Reading the interface of a minibinder against a DUF3892 protein

The target is a DUF3892 domain-containing protein from Aquabacterium sp., and the sequence used here may be a single domain of it. The site is mostly loop, with a little strand beside it, and it mixes hydrophobic side chains with charged ones. Every structure and binding outcome described here is a computer prediction, and none has been measured.

Target sequence: MSSYLVTEVSWSTHKSRVERIKWAPIAAPINGTVFDGELQVADVNDALAALARGDDVYARRYVDDPQVTPTRLRRVVNKQGHEVLESAEPSHPLTDLPEF

Starting design, a minibinder of 92 residues: GPPEFVVPVPAEPGESVTFRLPAGMVLEAKRENHSKDEDLYLFTLTKNGREKKKSVLAPKTAPPRYIVRVLSPDEVEITFAGERFPVRLPPQ

This is the structural model for those sequences.
């Protein structure tokens, strides 16, 4: 089992879903600044595949509070049968992440 | 104690600084812009084709140096921008 932290997102043309991410593996699920590898641009399907195999995927919180934990992400199937990446915490949606 | 070196980070985004270490290890720090407040630093430790990378997000105001301690022929500890973390080459 691995853990990943997403730092930025890129949305589809009509902004209905996340299309691409910047992410890196992390050693612990903390809202940190040190990553266990290179931040990489990836297709959202890489995060969906990680979640499907039981890995954890988190979104970085951009707050000045060292006790904040990163936001857990989840896989959701929409009404059209397509998988999308979504925050598991409604108060901390993916629109909180910086865009690239 | 273990050998310790103070190494400058790249002065500008887009630049890299390489530092040779004992035991044939080489450490590269590459700096890139990330946001208005932070830069991304990619540390790459290499030896004989083996490689390990760590990334660090640091304030643009971070001190312009890092400290590297050689823990073993295959492992270093980096202190940078208030963080302290190991970088260990994968086994052959």
């Amino acid at each position: 089992m691995s853990s990943y932290l997403v730092t930025e997102v890129s949305w589809s043309t009509h902004k209905s879903r996340v299309e691409r991410i910047k992410w890196a593996p992390i050693a612990a699920p903390i809202n940190g600044t040190v990553f266990d590898g290179e931040l990489q641009v990836a297709d959202v399907n890489d995060a969906l595949a990680a979640l499907a195999r039981g890995d954890d995927v988190y979104a970085r919180r951009y707050v000045d509070d060292p006790q904040v934990t990163p936001t857990r992400l989840r896989r959701v199937v929409n009404k059209q049968g397509h998988e999308v990446l979504e925050s598991a915490e409604p108060s901390h949606p993916l629109t909180d992440l910086p865009e690239f | 104690g273990p050998p310790e070196f103070v190494v400058p980070v790249p002065a500008e985004p887009g630049e890299s600084v390489t530092f040779r270490l004992p035991a044939g290890m080489v450490l590269e720090a590459k700096r890139e812009n990330h946001s208005k407040d932070e830069d991304l630093y990619l540390f790459t430790l290499t030896k004989n084709g083996r490689e390990k990378k760590k990334s660090v997000l640091a304030p643009k105001t971070a001190p312009p140096r890092y400290i590297v301690r050689v823990l073993s022929p295959d492992e270093v500890e980096i202190t940078f921008a208030g963080e302290r973390f190991p970088v260990r080459l994968p086994p052959q």

At the start, the binder's fifth strand lies along the target loop that runs from Thr33 to Leu39, held by hydrogen bonds between the backbones. Other parts of the binder reach the same loop and target Glu8 and Arg60. Both chains have a glutamate at position 38, so take care to tell them apart. Each variant is made from the best design so far and compared with it.

The first variant is N48D, in a binder loop where Asn48 has no lasting contact with the target. Incorporating N48D is predicted to leave affinity about the same. Asp48 also stays clear of the target, so its charge is probably too remote to matter. The change is not kept.

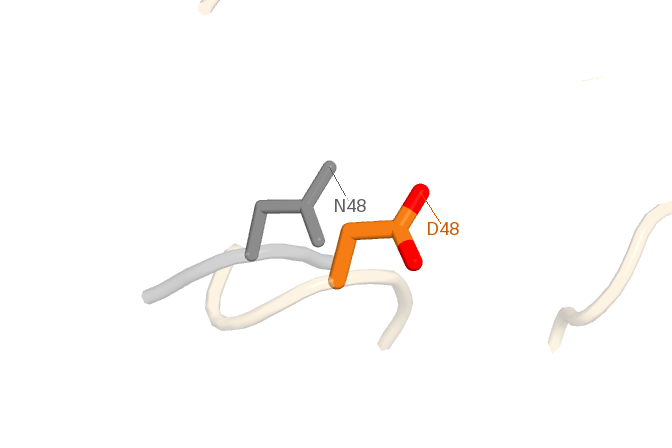
N48D, with the old side chain in gray and the new one in orange; target residues, blue in close-ups, are too distant to appear here. These views use one predicted model apiece and draw its polar contacts as dashes; the discussion ignores those that don't recur across predictions.

Next comes E38T + K52R + K53R. Binder Glu38 forms a salt bridge with target Arg60, binder Lys52 forms one with target Asp36, and the backbone of binder Lys53 bonds to that of target Gly37. With these changes, predicted binding weakens greatly. The binder can no longer be placed reliably on the target. Both arginines preserve a positive charge, which makes the loss of the glutamate a reasonable suspect, but this variant cannot separate the three changes.

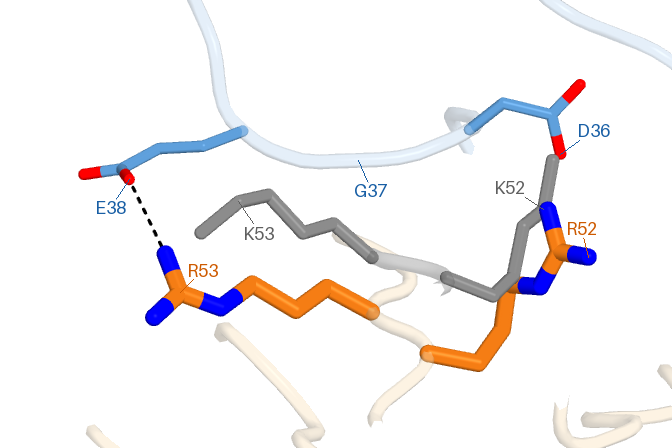
K52R and K53R beside target Asp36, Gly37 and Glu38.

K52R + K54D + L57I alters the fifth strand. Both binder lysines pair with target Asp36, while binder Leu57 bonds to the backbone of target Thr33 and rests against Thr33, Phe35 and Arg60. The expected effect on affinity is strongly detrimental, and no dependable complex emerges. Aspartate reverses a charge, and isoleucine branches closer to the backbone than leucine does. Either could disturb the strand, but no single change can be blamed.

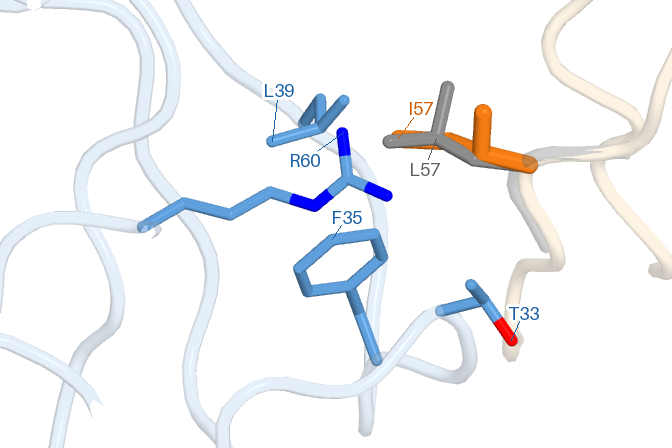
L57I, overlaid on the earlier design's pose, with target Thr33, Phe35, Leu39 and Arg60.

L42W enlarges binder Leu42, which sits on the fourth strand and touches target Glu38. For the binder carrying L42W, the modelled association is disfavored relative to the best design so far. Trp42 still touches that glutamate, binder Lys53 gains a salt bridge to it, and binder Leu57 reaches target Leu39. However, Lys53 loses its backbone bond to target Gry37's position in the loop, so the bulky ring may be prying the paired backbones apart.

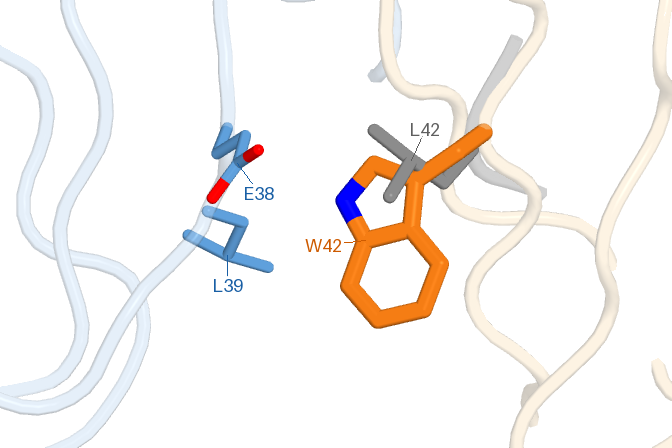
L42W next to target Glu38 and Leu39.

K54F replaces binder Lys54, which lies against target Asp36 and pairs with its charge. Edited this way, the binder is predicted to bind about as strongly. Phe54 only grazes target Phe35 and Gly37, and binder His34 gains a hydrogen bond to target Tyr62. The lost salt bridge seems to be worth little, as is common where water competes for the charges.

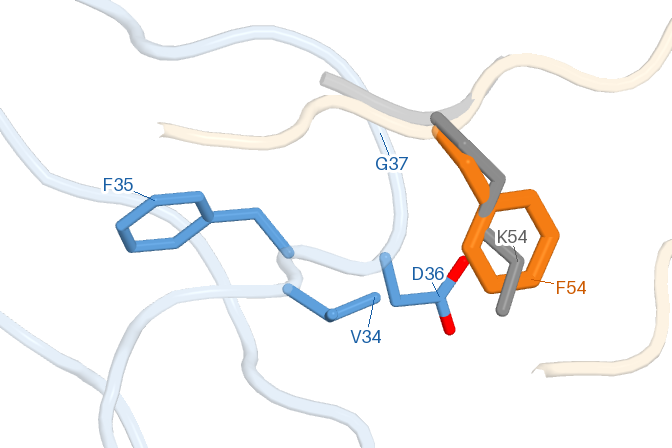
K54F along target Val34, Phe35, Asp36 and Gly37.

F85R changes binder Phe85, on the eighth strand, where it leans on target Val34. For F85R, the computed call is worse. Arg85 still reaches the valine, and binder Lys53 and Leu57 gain polar contacts, but binder Glu83 loses its hydrogen bond to target Thr33. An aromatic ring probably covers the hydrophobic valine better than a flexible, charged chain can.

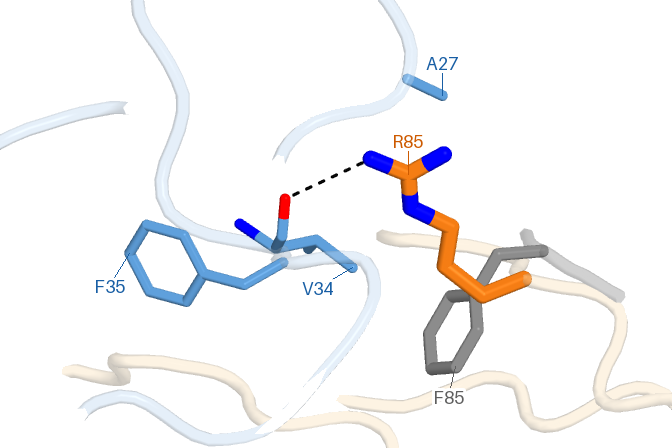
F85R with target Ala27, Val34 and Phe35.

L57N puts a polar amide where binder Leu57 nestles among target Thr33, Phe35 and Arg60. Incorporating L57N is predicted to reduce affinity sharply. There is no trustworthy bound arrangement to inspect, but asparagine is close to leucine in size, which points to lost hydrophobic character as the likely cause.

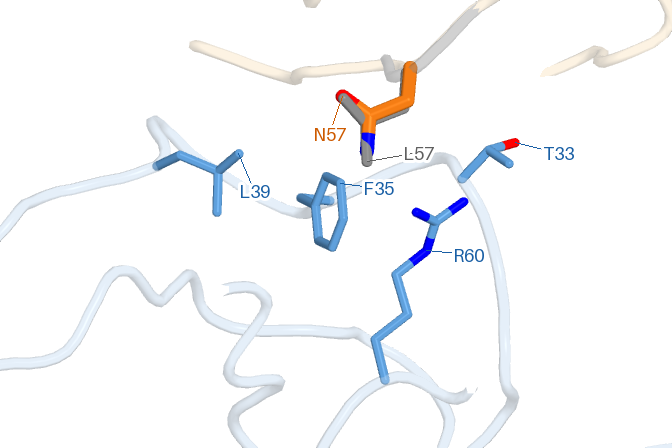
L57N, overlaid on the earlier design's pose, among target Thr33, Phe35, Leu39 and Arg60.

K54E reverses the charge of binder Lys54, a salt-bridge partner of target Asp36. With K54E, predicted binding holds steady. Glu54 sits near the like-charged aspartate and binder Val56 leaves target Val34, while binder His34 bonds to target Tyr62 and binder Glu83 settles against target Thr33. Taken with K54F, this suggests a tolerant position, and it makes charge reversal a weaker explanation for the earlier variant containing K54D.

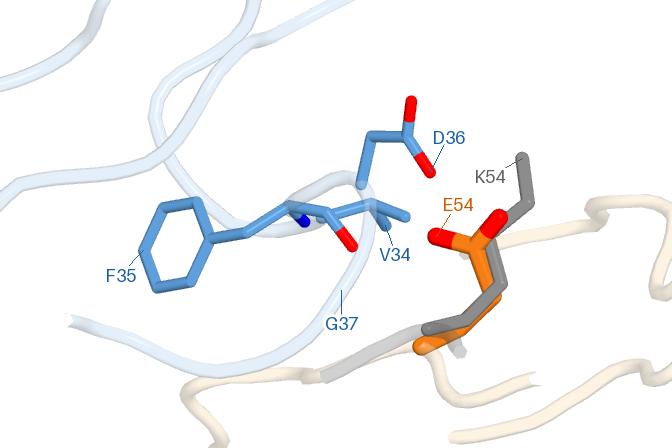
K54E along target Val34, Phe35, Asp36 and Gly37.

L57S shortens binder Leu57, the side chain that meets target Thr33, Phe35 and Arg60. The expected effect on affinity is detrimental. Ser57 keeps the backbone bond to Thr33 but none of the leucine's packing, and binder Ser55 loses its packing against Phe35. Both polar replacements thus argue for a hydrophobic side chain here, though the contacts do not explain why serine costs less than asparagine.

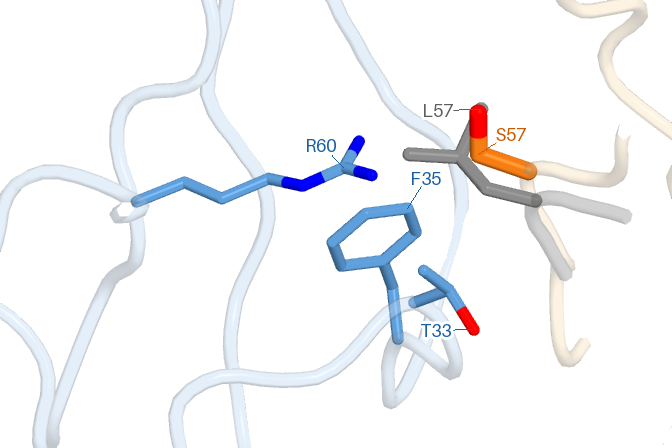
L57S with target Thr33, Phe35 and Arg60.

K52S removes the charge with which binder Lys52 pairs with target Asp36. For the binder carrying K52S, the modelled association is on par with the best design so far, still the starting design. Ser52 makes no persistent contact, while binder His34 bonds to target Tyr62 and binder Lys53 pairs with target Glu38. Either the original bridge is dispensable or these gains offset it.

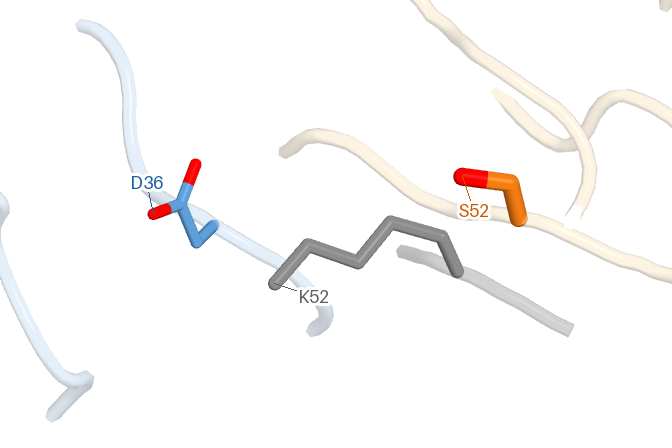
K52S near target Asp36.

H34F changes binder His34, a loop residue resting against target Glu8. Edited this way, the binder is predicted to bind much more strongly, and it becomes the best design so far. Phe34 keeps the contact with Glu8 and also lies against target Tyr62. A nonpolar ring probably suits this aromatic neighbor better than histidine does, whose hydrogen bond to Tyr62 came with no net gain in earlier variants.

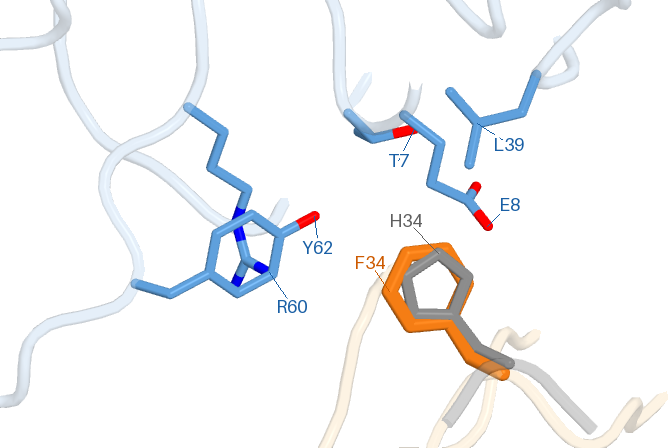
H34F among target Thr7, Glu8, Leu39, Arg60 and Tyr62.

F34M trades that binder ring, in contact with target Glu8 and Tyr62, for a flexible chain. The computed call is far worse. Met34 touches target Leu39 instead, and new contacts from binder Ser55 to the backbone of Leu39 and from binder Leu57 to target Thr33 do not compensate. Hydrophobicity alone seems insufficient here, and the flat shape of phenylalanine probably matters.

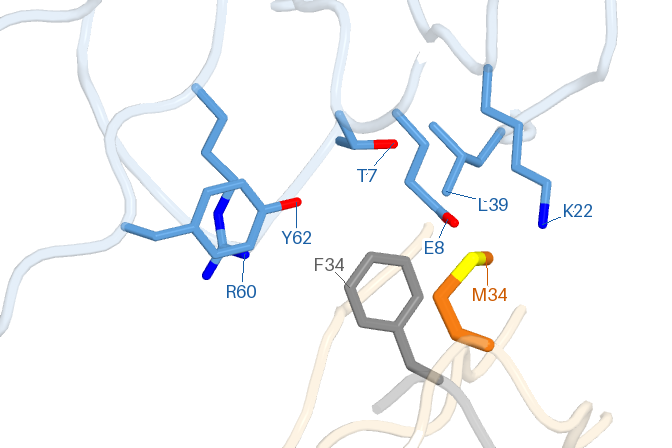
F34M among target Thr7, Glu8, Lys22, Leu39, Arg60 and Tyr62.

F34W + E38A + L42F changes binder Phe34, against target Glu8 and Tyr62, binder Glu38, paired with target Arg60, and binder Leu42, against target Glu38. Incorporating these changes is predicted to reduce affinity greatly, and the binder's placement becomes uncertain. Larger rings may crowd the interface and alanine cannot form the salt bridge, but their separate costs are unknown.

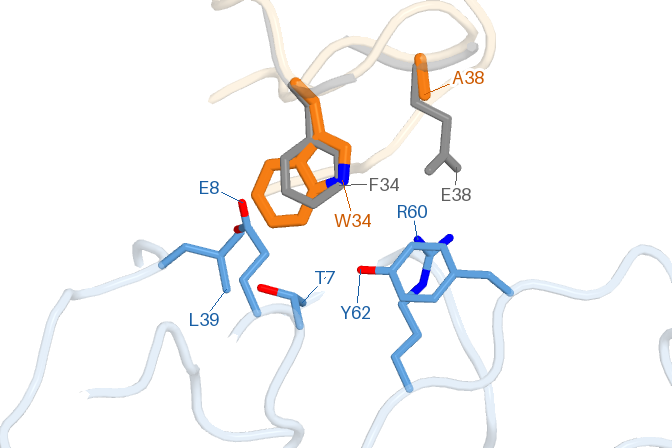
F34W and E38A, overlaid on the earlier design's pose, with target Thr7, Glu8, Leu39, Arg60 and Tyr62.

S55K lengthens binder Ser55 on the fifth strand. Its backbone bonds to target Phe35 and Gly37, it sits against Phe35, and its hydroxyl bonds to the backbone of Gly37. With S55K, predicted binding weakens severely, leaving no reliable picture of the complex. Lysine lacks the hydroxyl and is probably too long for a place where the chains run so close together.

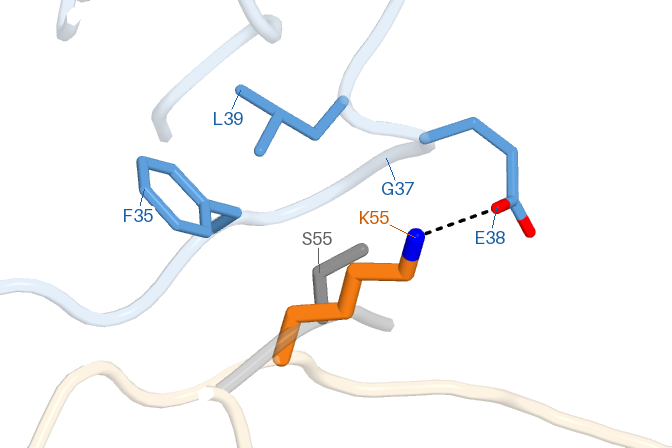
S55K beside target Phe35, Gly37, Glu38 and Leu39.

L40F puts a ring on the fourth strand, where binder Leu40 touches target Leu39. The expected effect on affinity is detrimental. Phe40 reaches both Glu38 and Leu39 of the target, and binder Lys53 pairs with that glutamate, but binder Val56 loses target Val34. The ring may shift the binder unfavorably, although the contacts give no clear explanation.

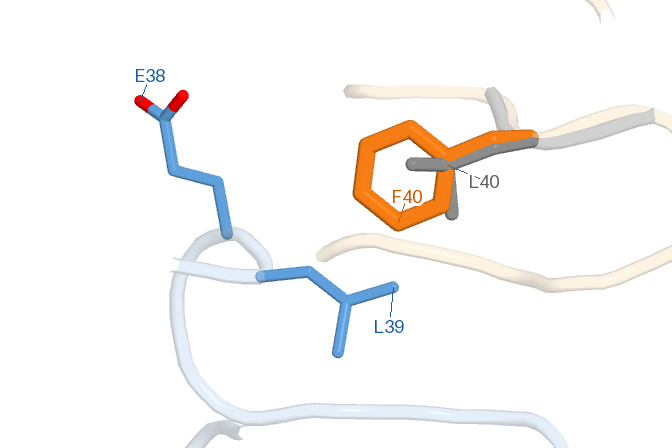
L40F next to target Glu38 and Leu39.

E83R reverses the charge of binder Glu83 on the eighth strand, which bonds to target Thr33 and touches target Val34. For the binder carrying E83R, the modelled association is favored over the best design so far, so E83R is carried forward with H34F. Arg83 retains Val34, lies against target Gly32 and bonds to its backbone. Binder Lys54 shifts its packing from target Asp36 to Val34, binder Ser55 stops resting on target Phe35, and binder Leu57 loses its backbone bond to Thr33. Arginine's longer reach may outweigh these losses, and its charge may suit a loop carrying acidic residues.

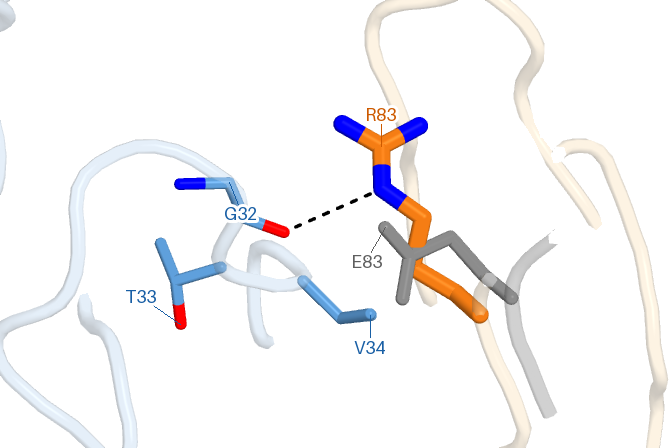
E83R with target Gly32, Thr33 and Val34.

L40Y + L42A + V56M changes binder Leu40, Leu42 and Val56, which touch target Leu39, Glu38 and Val34, respectively. Edited this way, the binder is predicted to bind more strongly, and all three changes are kept. Tyr40 rests on Leu39 and bonds to its backbone, Ala42 still meets target Glu38, and Met56 only brushes target Thr33 and Phe35. Binder Lys30 and Lys53 gain salt bridges to target Glu38, binder Lys54 trades its bridge to target Asp36 for simple contact, and binder Leu57 leaves Phe35. Tyrosine's hydroxyl may supply what Phe40 lacked, and alanine may make room for the lysines, but no change can take the credit alone.

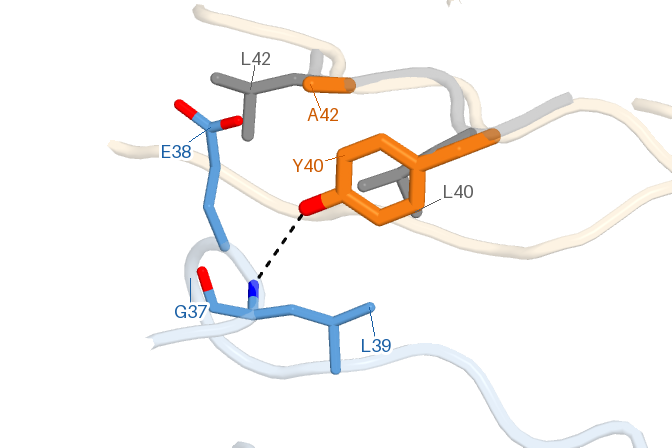
L40Y and L42A beside target Gly37, Glu38 and Leu39.

E38Q neutralizes binder Glu38, the salt-bridge partner of target Arg60, while nearly preserving its shape. The computed call is worse, so the glutamate stays. Gln38 still forms a hydrogen bond with Arg60, which suggests that the charge itself contributes.

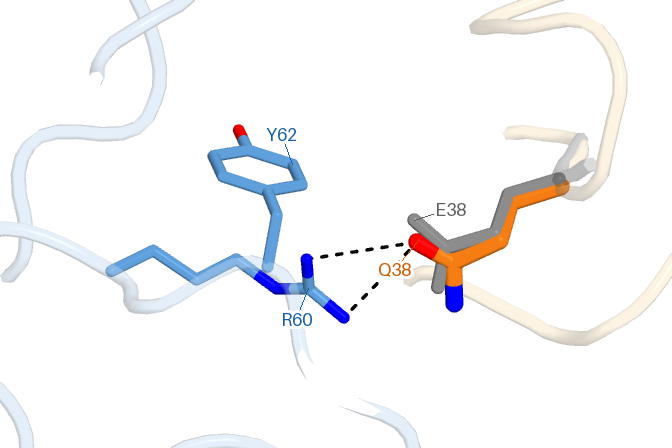
E38Q with target Arg60 and Tyr62.

The best design overall carries H34F + L40Y + L42A + V56M + E83R. It is predicted to bind far better than the starting design, and its interface is modelled with confidence.

Final sequence: GPPEFVVPVPAEPGESVTFRLPAGMVLEAKRENFSKDEDYYAFTLTKNGREKKKSMLAPKTAPPRYIVRVLSPDEVEITFAGRRFPVRLPPQ

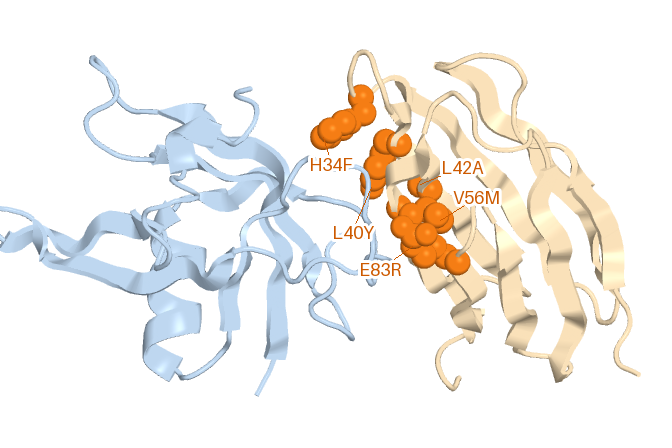
The final complex, with the target in pale blue, the binder in pale orange and the side chains that differ from the start as orange spheres.

Against this target, the predictions favor a binder strand whose backbone pairs with target Phe35 and Gly37, with a small serine at binder position 55 and a hydrophobic leucine at 57. Around that strand, they favor phenylalanine at 34 against target Glu8 and Tyr62, a negative charge at 38 for target Arg60, arginine at 83 reaching target Gly32, and phenylalanine at 85 over target Val34. Binder Tyr40, Ala42 and Met56 are supported only as a set. Binder positions 48, 52 and 54 tolerate the single changes tried, so the salt bridges to target Asp36 appear individually dispensable. In the binder, the predictions disfavor polar residues at 57, lysine at 55, methionine at 34, arginine at 85, a neutral side chain at 38, and the added bulk of tryptophan at 42 or phenylalanine alone at 40.